# Workshop: Fitting a Nanobody to a Greasy Helix with Charged Edges

The target is a DUF3221 domain-containing protein from Chryseomicrobium aureum. Its site poses a mixed chemical problem: a helix offers greasy Leu62 and Leu66 beside acidic Glu63, while nearby lie Arg44, Tyr102 and a loop around Ser98 and Leu99. A binder must cover the grease without wasting the charges.

Nothing here was tested at the bench: structures and binding effects alike are a model's predictions. Residues are numbered sequentially along each chain.

Target sequence: MKMQWLYILVVIFFLAGCQQSTQGNDEMDYLTYEGTIAAVEDGRFLVVNGASEDDIETLEPLEIVLKHNKGVWFTYEALDELSTGMTVRVMHEGSEDSLPGYGEAVEVEVLQDVD

The binder is a nanobody. In its starting pose, Val33, Leu52 and Leu98 cover Leu62, Tyr37, Ala47 and Trp58 cover Leu66, and the third loop (CDR3) reaches Arg44, Tyr102 and the Ser98 loop.

Starting binder sequence: QVQLQESGGGLVQAGGSLRLSCAASAAIFSSYVMGWYRQAPGKERAAAAAALSPNRNWAADSVKGRFTISRDNAKNTVYLQMNSLKPEDTAVYYCAALNKSNPPEQYWGQGTQVTVSS

Predicted structure:
Amino acid sequence: MKMQWLYILVVIFFLAGCQQSTQGNDEMDYLTYEGTIAAVEDGRFLVVNGASEDDIETLEPLEIVLKHNKGVWFTYEALDELSTGMTVRVMHEGSEDSLPGYGEAVEVEVLQDVD
Amino acid sequence: QVQLQESGGGLVQAGGSLRLSCAASAAIFSSYVMGWYRQAPGKERAAAAAALSPNRNWAADSVKGRFTISRDNAKNTVYLQMNSLKPEDTAVYYCAALNKSNPPEQYWGQGTQVTVSS
């Protein structure tokens, strides 16, 4: 069983960029997960790929996860910058294979704000 | 630790009915969402129906109106009544319990086969 879906993708941008150049074994980038923020709680936020504005307005967070058969809770420290309804790209090093999944966000890029 | 055991699967003709049962080894707390998931051959496992709270149920569009989830708290048992069954409902059906803790806890049963013949 397995998985090679447990991939540790690390974007290492340290100043020099002295990274192993052509070997195919090391990944230079974090994993990414894109979607709409469906909930923000103390210490974490939920992202669901494919969730619509109508979903956010009319459904409970877990209903959105079940409807789309997708979703990941991410722990993160800078939650005060995040709101439900934002479209984000979350950079992370892996998430648990569950529904919803859970993992730790390394960085969050807001692709579309609600304000 | 919650342990879940499904029963009630089998072979049934299209248009028929089955009732699945899921017995839990511990009291099902109000904070657990109980659900039925299914995995058809060649497809990923997806939720079919869930009891989101004592008075709120959810069902996937493909089964809405045909499948009804219910619970008997005295028996720590959740049921899935499946009516008007179609060949596309053929799958392994899993009972699952999810709470909202951080990180979320999920418990899964072993699955029961449902086969709907034409």

## 1. Arginine 56 to tyrosine, leucine 98 to isoleucine

Problem: In the starting design, the first running best, CDR2's Arg56 forms a salt bridge with target Glu63, and CDR3's Leu98 rests against Leu62. Would this pair of mutations be a step backward for this binder?

Solution: Yes, predicted binding worsens, and the running best stays. Tyr56 hydrogen-bonds to Glu63 and lies against it, but Ile98 only grazes Leu99. Binder Lys100 and Gln106 also lose hydrogen bonds, while Asn102 gains one to the backbone of Asp42. Neutral tyrosine probably cannot replace arginine's charge pairing, though the two mutations are not separated.

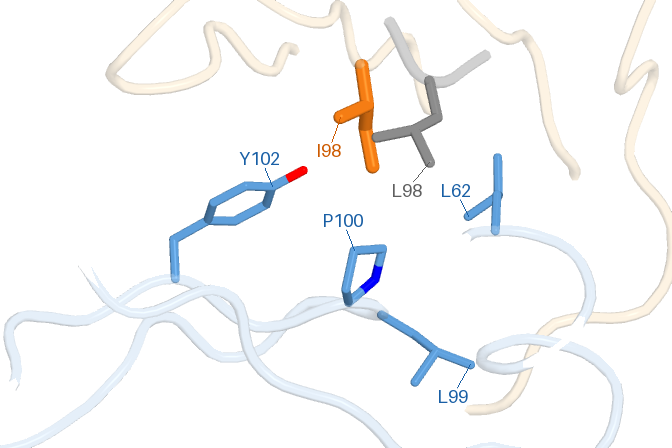
Close-up of leucine 98 to isoleucine, with the old side chain in gray, the new one in orange and target residues Leu62, Leu99, Pro100 and Tyr102 in blue. Only one of the repeated predictions is pictured each time, with dashes for its possible hydrogen bonds; a bond that most other predictions lack is treated as absent in the text.

## 2. Proline 103 to threonine

Problem: Pro103, in CDR3, sits against the target's Tyr102. Is swapping it for threonine bad news for binding, honestly?

Solution: Yes, binding is predicted to suffer, so proline stays. Thr103 keeps only a backbone hydrogen bond to Tyr102. Binder Asn102 now meets Trp73, but Arg45, Ala47 and Lys100 lose their contacts with Asn69, Leu66 and Arg44. A likely reason is that threonine, more polar than proline, makes a poorer partner for an aromatic ring.

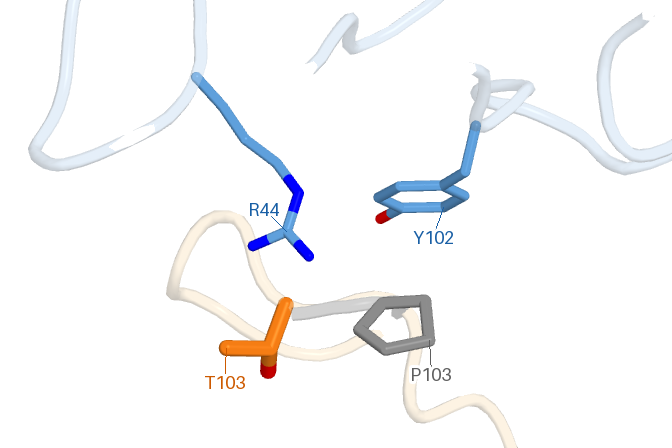
Close-up of proline 103 to threonine, with target residues Arg44 and Tyr102.

## 3. Arginine 56 to proline, asparagine 102 to glutamine

Problem: Arg56 holds its salt bridge with Glu63, and CDR3's Asn102 lies against Arg44. Does changing both give this binder better predicted affinity than the running best has?

Solution: No, much poorer predicted affinity; neither mutation is kept. The model cannot settle on a placement for this mutant, so there are no new contacts to read. Proline has no charge to offer Glu63, which may contribute, but the share due to Gln102 is unknown.

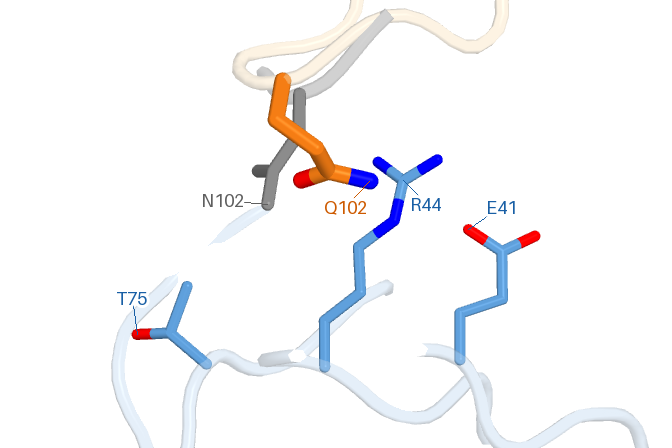
Close-up of asparagine 102 to glutamine, the mutant laid onto the earlier design's pose, with target residues Glu41, Arg44 and Thr75.

## 4. Glutamine 106 to phenylalanine

Problem: Gln106, late in CDR3, rests on Ser98 and its side chain hydrogen-bonds to the backbone of Leu99. Say whether phenylalanine here raises predicted binding.

Solution: It doesn't; the prediction is lower, and glutamine remains. Phe106 lies against both Ser98 and Leu99, and Arg56 picks up contact with Glu60. The probable cost is the hydrogen bond, which phenylalanine's side chain cannot make.

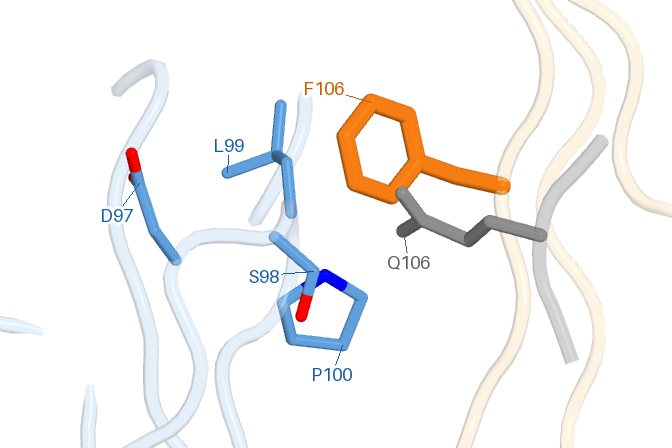
Close-up of glutamine 106 to phenylalanine, with target residues Asp97, Ser98, Leu99 and Pro100.

## 5. Leucine 52 to alanine, glutamine 106 to glutamate

Problem: CDR2's Leu52 covers Leu62 and Glu63, while Gln106 touches Ser98 and hydrogen-bonds to Leu99's backbone. Should this double mutation be avoided?

Solution: Yes, predicted binding drops a long way, and the running best is unchanged. The mutant has no reliable modelled pose. Alanine is probably too small to cover what leucine covered, but this mutant cannot say how much Glu106 adds to the damage.

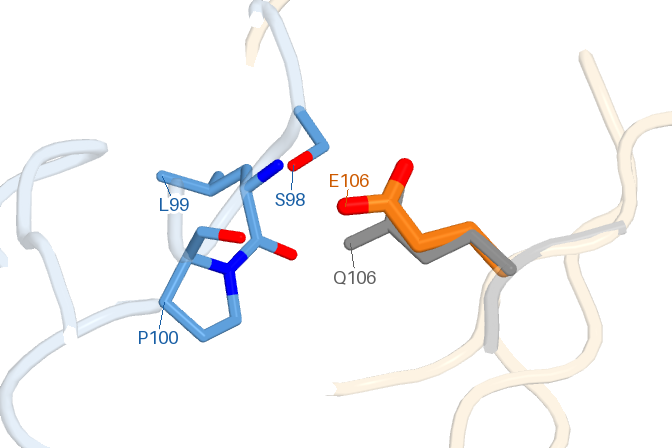
Close-up of glutamine 106 to glutamate, the mutant laid onto the earlier design's pose, with target residues Ser98, Leu99 and Pro100.

## 6. Tryptophan 58 to leucine

Problem: Trp58, in CDR2, lies against Leu66 on the target helix. Would leucine be a step backward for this binder?

Solution: Yes, a large one by prediction, so tryptophan stays. The model no longer finds a dependable pose. As this is a single mutation, the loss belongs to position 58; leucine is greasy but lacks an aromatic ring, which this spot may need.

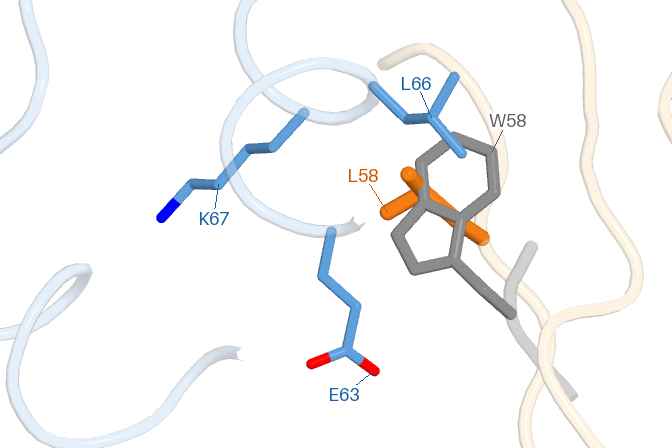
Close-up of tryptophan 58 to leucine, with target residues Glu63, Leu66 and Lys67.

## 7. Lysine 100 to leucine, proline 104 to tryptophan

Problem: Lys100 makes a backbone hydrogen bond to Arg44, and Pro104 rests on the target's Tyr102. Both are in CDR3. Real talk: is making them greasier and bulkier bad news for binding?

Solution: Yes, predicted binding suffers, and neither change is carried forward. Leu100 now meets Pro61, Leu62 and Pro100, and its backbone bonds to Trp73 instead of Arg44. Trp104 keeps Tyr102, while Asn102 loses Arg44. The added greasy contact doesn't explain the drop; losing both links to Arg44 may.

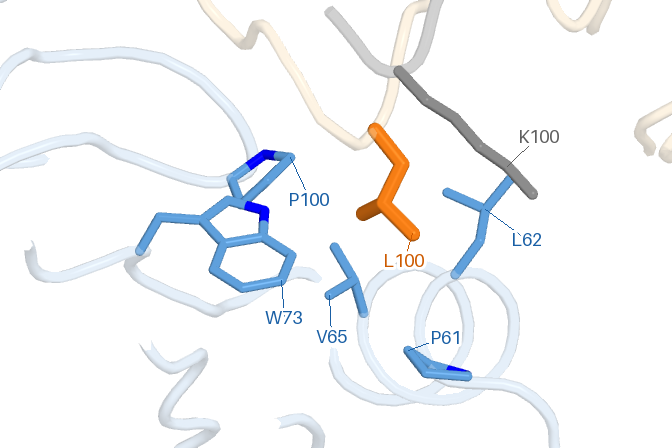
Close-up of lysine 100 to leucine, the old binder laid onto the new pose, with target residues Pro61, Leu62, Val65, Trp73 and Pro100.

## 8. Valine 33 to isoleucine, leucine 98 to valine

Problem: Val33, in CDR1, and Leu98 both rest against Leu62. Does trading a little bulk between them give better predicted affinity than the running best has?

Solution: No, poorer predicted affinity; both original residues stay. Ile33 still covers Leu62, but Val98 has no lasting contact with the target, and Gln106 loses its hydrogen bond to Leu99's backbone. Valine is smaller than leucine and may simply fall short.

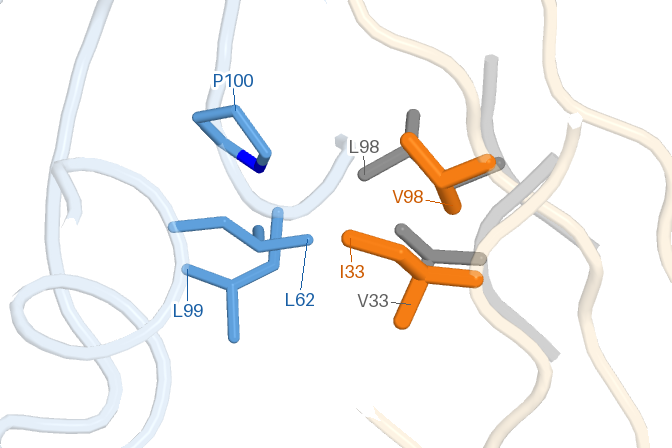
Close-up of valine 33 to isoleucine and leucine 98 to valine, with target residues Leu62, Leu99 and Pro100.

## 9. Proline 104 to arginine, glutamine 106 to leucine

Problem: Pro104 sits on the target's Tyr102; Gln106 touches Ser98 and hydrogen-bonds to the backbone of Leu99. Say whether this pair raises predicted binding.

Solution: It doesn't; it lowers it greatly, and the running best holds. No trustworthy pose emerges. Leucine's side chain cannot form glutamine's hydrogen bond, a plausible part of the loss, but Arg104 may matter too.

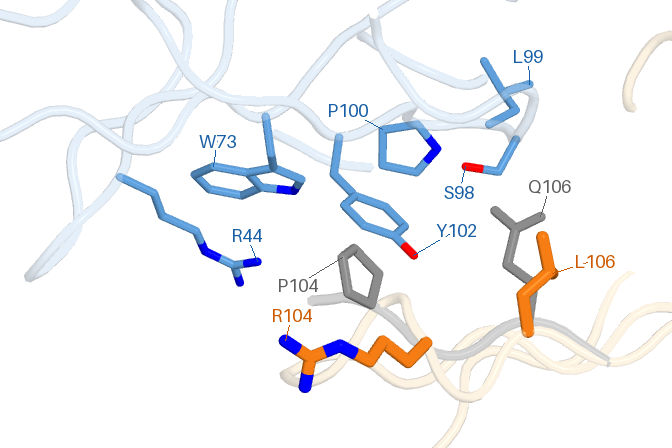
Close-up of proline 104 to arginine and glutamine 106 to leucine, the mutant laid onto the earlier design's pose, with target residues Arg44, Trp73, Ser98, Leu99, Pro100 and Tyr102.

## 10. Asparagine 102 to glutamate

Problem: Asn102 lies against Arg44. Glutamate would bring a negative charge near a positive one. Should this mutation be avoided?

Solution: Yes, binding is predicted to drop, and asparagine stays. Glu102 makes no lasting contact with the target. Opposite charges should attract, so the contacts don't explain why it fails to engage Arg44; the lost packing is at least consistent with the result.

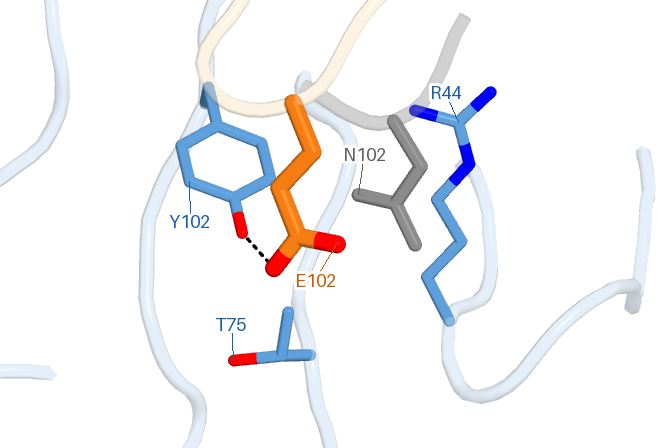
Close-up of asparagine 102 to glutamate, with target residues Arg44, Thr75 and Tyr102.

## 11. Tryptophan 58 to phenylalanine

Problem: Trp58 still covers Leu66. Phenylalanine keeps an aromatic ring but is smaller. Would it be a step backward for this binder?

Solution: No, a step forward by prediction, and Phe58 joins the running best. It lies against Leu66 and also Lys67, while Arg56 gains a side-chain hydrogen bond to the backbone of the target's Thr58. The smaller ring probably fits this part of the helix better.

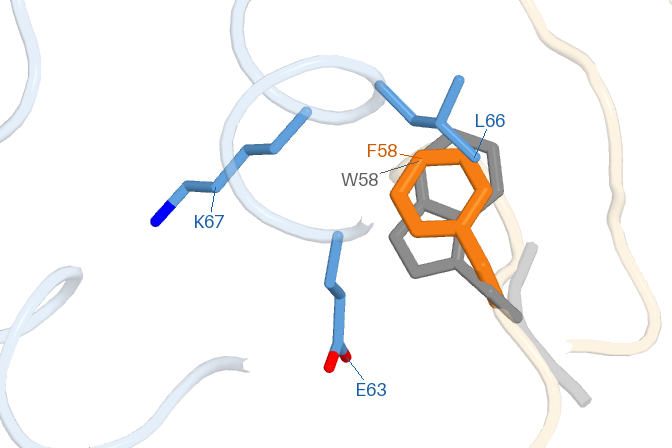
Close-up of tryptophan 58 to phenylalanine, with target residues Glu63, Leu66 and Lys67.

## 12. Valine 33 to tyrosine, leucine 52 to isoleucine

Problem: With Phe58 in place, Val33 covers Leu62, and Leu52 covers Leu62 and Glu63. Is this double mutation bad news for binding?

Solution: Yes, predicted binding suffers; neither mutation is kept. Yet Tyr33 and Ile52 hold the same contacts as before, and Arg56 gains packing against Glu63. The contacts don't explain the loss, though tyrosine's extra bulk may be awkward beside Leu62.

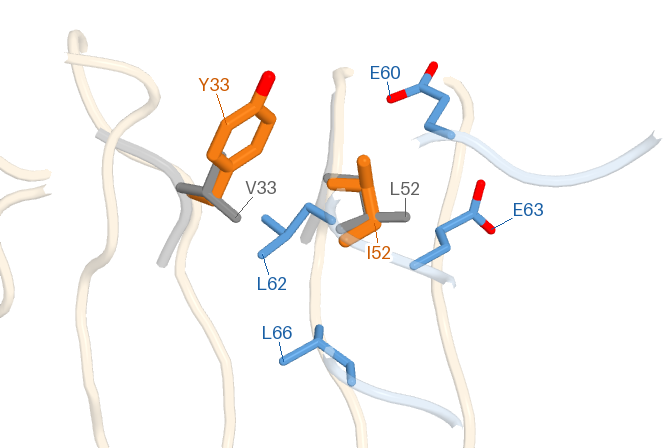
Close-up of leucine 52 to isoleucine and valine 33 to tyrosine, with target residues Glu60, Leu62, Glu63 and Leu66.

## 13. Leucine 52 to isoleucine, asparagine 102 to tyrosine

Problem: Leu52 covers Leu62 and Glu63, and Asn102 lies against Arg44. Does this pair give better predicted affinity than the running best has?

Solution: Yes, better predicted affinity, and both mutations are carried forward. Ile52 keeps its neighbors, while binder Tyr102 reaches Arg44, Trp73, Thr75 and the target's own Tyr102. Arg56 gains contact with Glu63 and Pro104 with Pro100, though Lys100 and Ser101 lose backbone hydrogen bonds to Arg44. Tyrosine's large aromatic side chain likely helps, but the pair was not split.

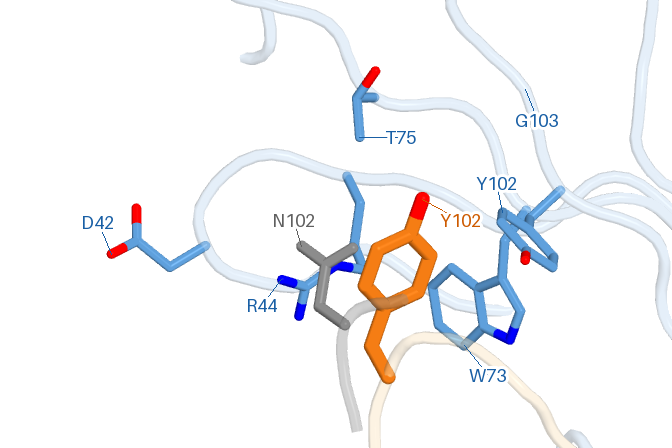
Close-up of asparagine 102 to tyrosine, with target residues Asp42, Arg44, Trp73, Thr75, Tyr102 and Gly103.

## 14. Arginine 56 to histidine, glutamine 106 to valine

Problem: Arg56 now forms salt bridges with Glu60 and Glu63 and hydrogen-bonds to Thr58's backbone. Gln106 rests on Ser98 and Leu99. Say whether this pair raises predicted binding.

Solution: It doesn't; it lowers it, and the running best stands. His56 keeps a hydrogen bond and packing with Glu63 only, and Val106 has no steady partner. Ile52 also loses Leu62, and binder Tyr102 loses Thr75. Histidine is often uncharged, so it probably answers the two acids less well than arginine.

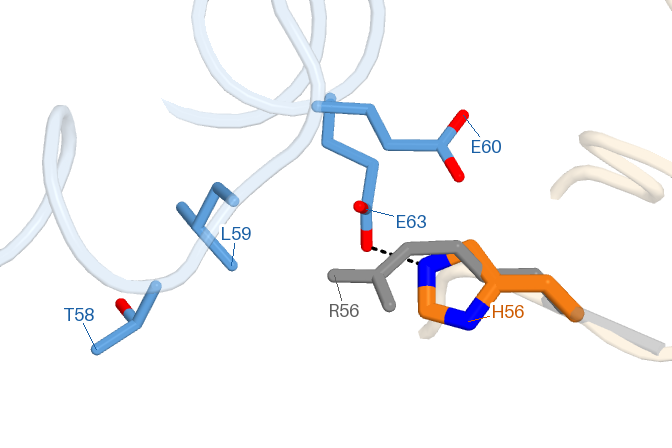
Close-up of arginine 56 to histidine, with target residues Thr58, Leu59, Glu60 and Glu63.

## 15. Phenylalanine 58 to leucine, leucine 98 to phenylalanine

Problem: Phe58 covers Leu66 and Lys67, while Leu98 only grazes Leu62, Leu66 and Leu99. Should moving the aromatic ring from one position to the other be avoided?

Solution: Yes, predicted binding drops sharply, and neither mutation is kept. Phe98 does settle against Leu66 and Leu99, but Leu58 merely brushes Leu59 and Glu63. Ala47, Ile52 and Arg56 each lose a helix-side contact. The missing ring at 58 is a likely contributor, though Phe98 may share the blame.

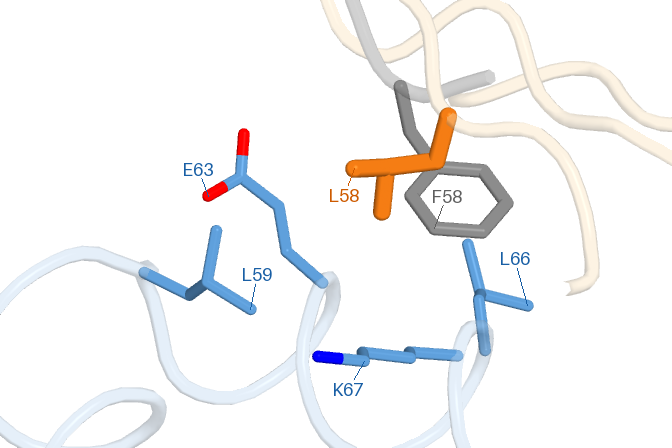
Close-up of phenylalanine 58 to leucine, with target residues Leu59, Glu63, Leu66 and Lys67.

## 16. Asparagine 57 to lysine, serine 101 to tyrosine

Problem: CDR2's Asn57 just grazes Glu63, and CDR3's Ser101 has no lasting contact with the target. Would this pair be a step backward for this binder?

Solution: No, a step forward by prediction, and both mutations join the running best. Lys57 still only grazes Glu63. Tyr101 and Lys100 make backbone hydrogen bonds to Arg44, Pro103 meets Pro100, and Pro104 meets Glu96. In exchange, Arg56 loses packing on Glu63, and binder Tyr102 loses Arg44 and Trp73. Lysine's positive charge near Glu63 may help, but neither mutation can be credited alone.

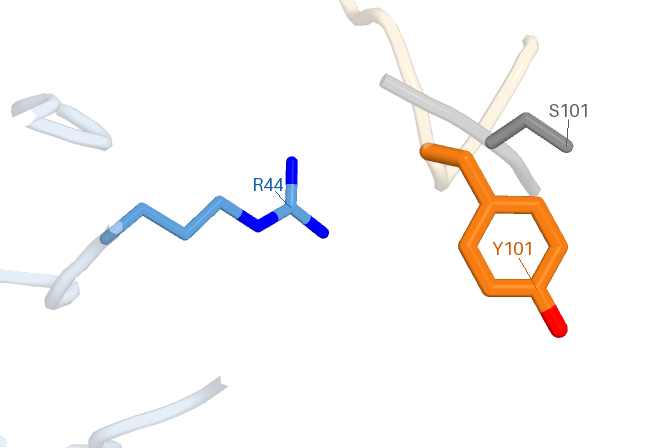
Close-up of serine 101 to tyrosine, with target residue Arg44.

## 17. Lysine 100 to glutamate, proline 104 to arginine

Problem: Lys100 holds a backbone hydrogen bond to Arg44, and Pro104 rests on Glu96 and the target's Tyr102. Is this pair bad news for binding?

Solution: Yes, predicted binding suffers badly, and the running best stays as it was. Arg104 keeps both of proline's neighbors, but Glu100 moves against Leu62, its backbone bonding to Trp73 instead of Arg44. Binder Tyr102 also loses the target's Tyr102. A charged glutamate is probably a poor match for greasy Leu62.

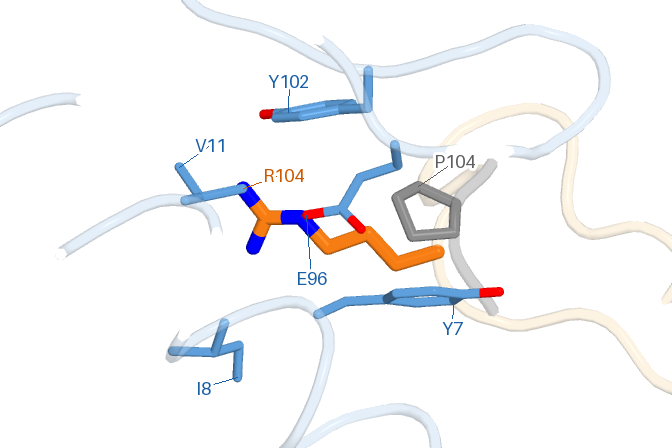
Close-up of proline 104 to arginine, the old binder laid onto the new pose, with target residues Tyr7, Ile8, Val11, Glu96 and Tyr102.

## The best design and what this target wants

The overall best is the mutant from problem 16, carrying Ile52, Lys57, Phe58, Tyr101 and Tyr102. It is predicted to bind far better than the starting design.

Final binder sequence: QVQLQESGGGLVQAGGSLRLSCAASAAIFSSYVMGWYRQAPGKERAAAAAAISPNRKFAADSVKGRFTISRDNAKNTVYLQMNSLKPEDTAVYYCAALNKYYPPEQYWGQGTQVTVSS

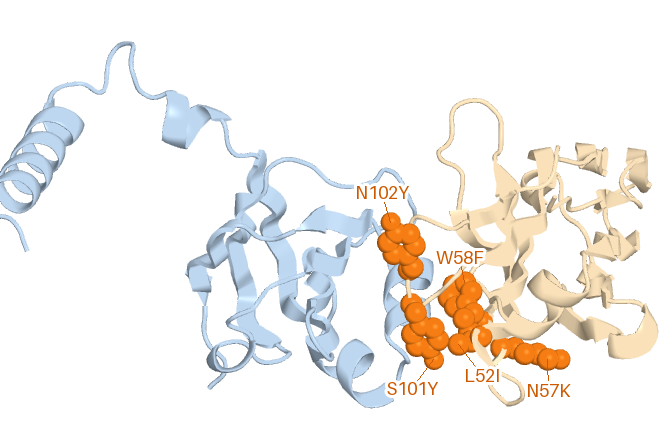
The whole final complex, target pale blue and binder pale orange, with the side chains that differ from the start shown as orange spheres.

On the helix, the predictions favor an aromatic side chain at 58, with phenylalanine ahead of tryptophan and leucine a poor choice. Position 56 favors arginine, whose charge suits Glu60 and Glu63; tyrosine, proline and histidine all came with losses, though always beside a second mutation. Small or medium greasy residues suit 33 and 52: valine at 33, and leucine or isoleucine at 52. Leucine remains the choice at 98, where every replacement arrived in a losing pair.

In CDR3, tyrosine at 102 is favored for reaching the target's aromatic and strand residues, while glutamate there is not. Proline at 103 suits the target's Tyr102 better than threonine does. Proline at 104 and lysine at 100 are best left alone, on evidence from paired mutations only. Glutamine at 106 can both touch the Ser98 loop and hydrogen-bond to it; phenylalanine alone lowered the prediction, and the other replacements fell in losing pairs. Lysine at 57 and tyrosine at 101 are favored together, their separate worth unknown.

Above all, the predictions warn against removing the ring at 58, giving up the positive charge at 56, or judging a mutation by how much new surface it touches.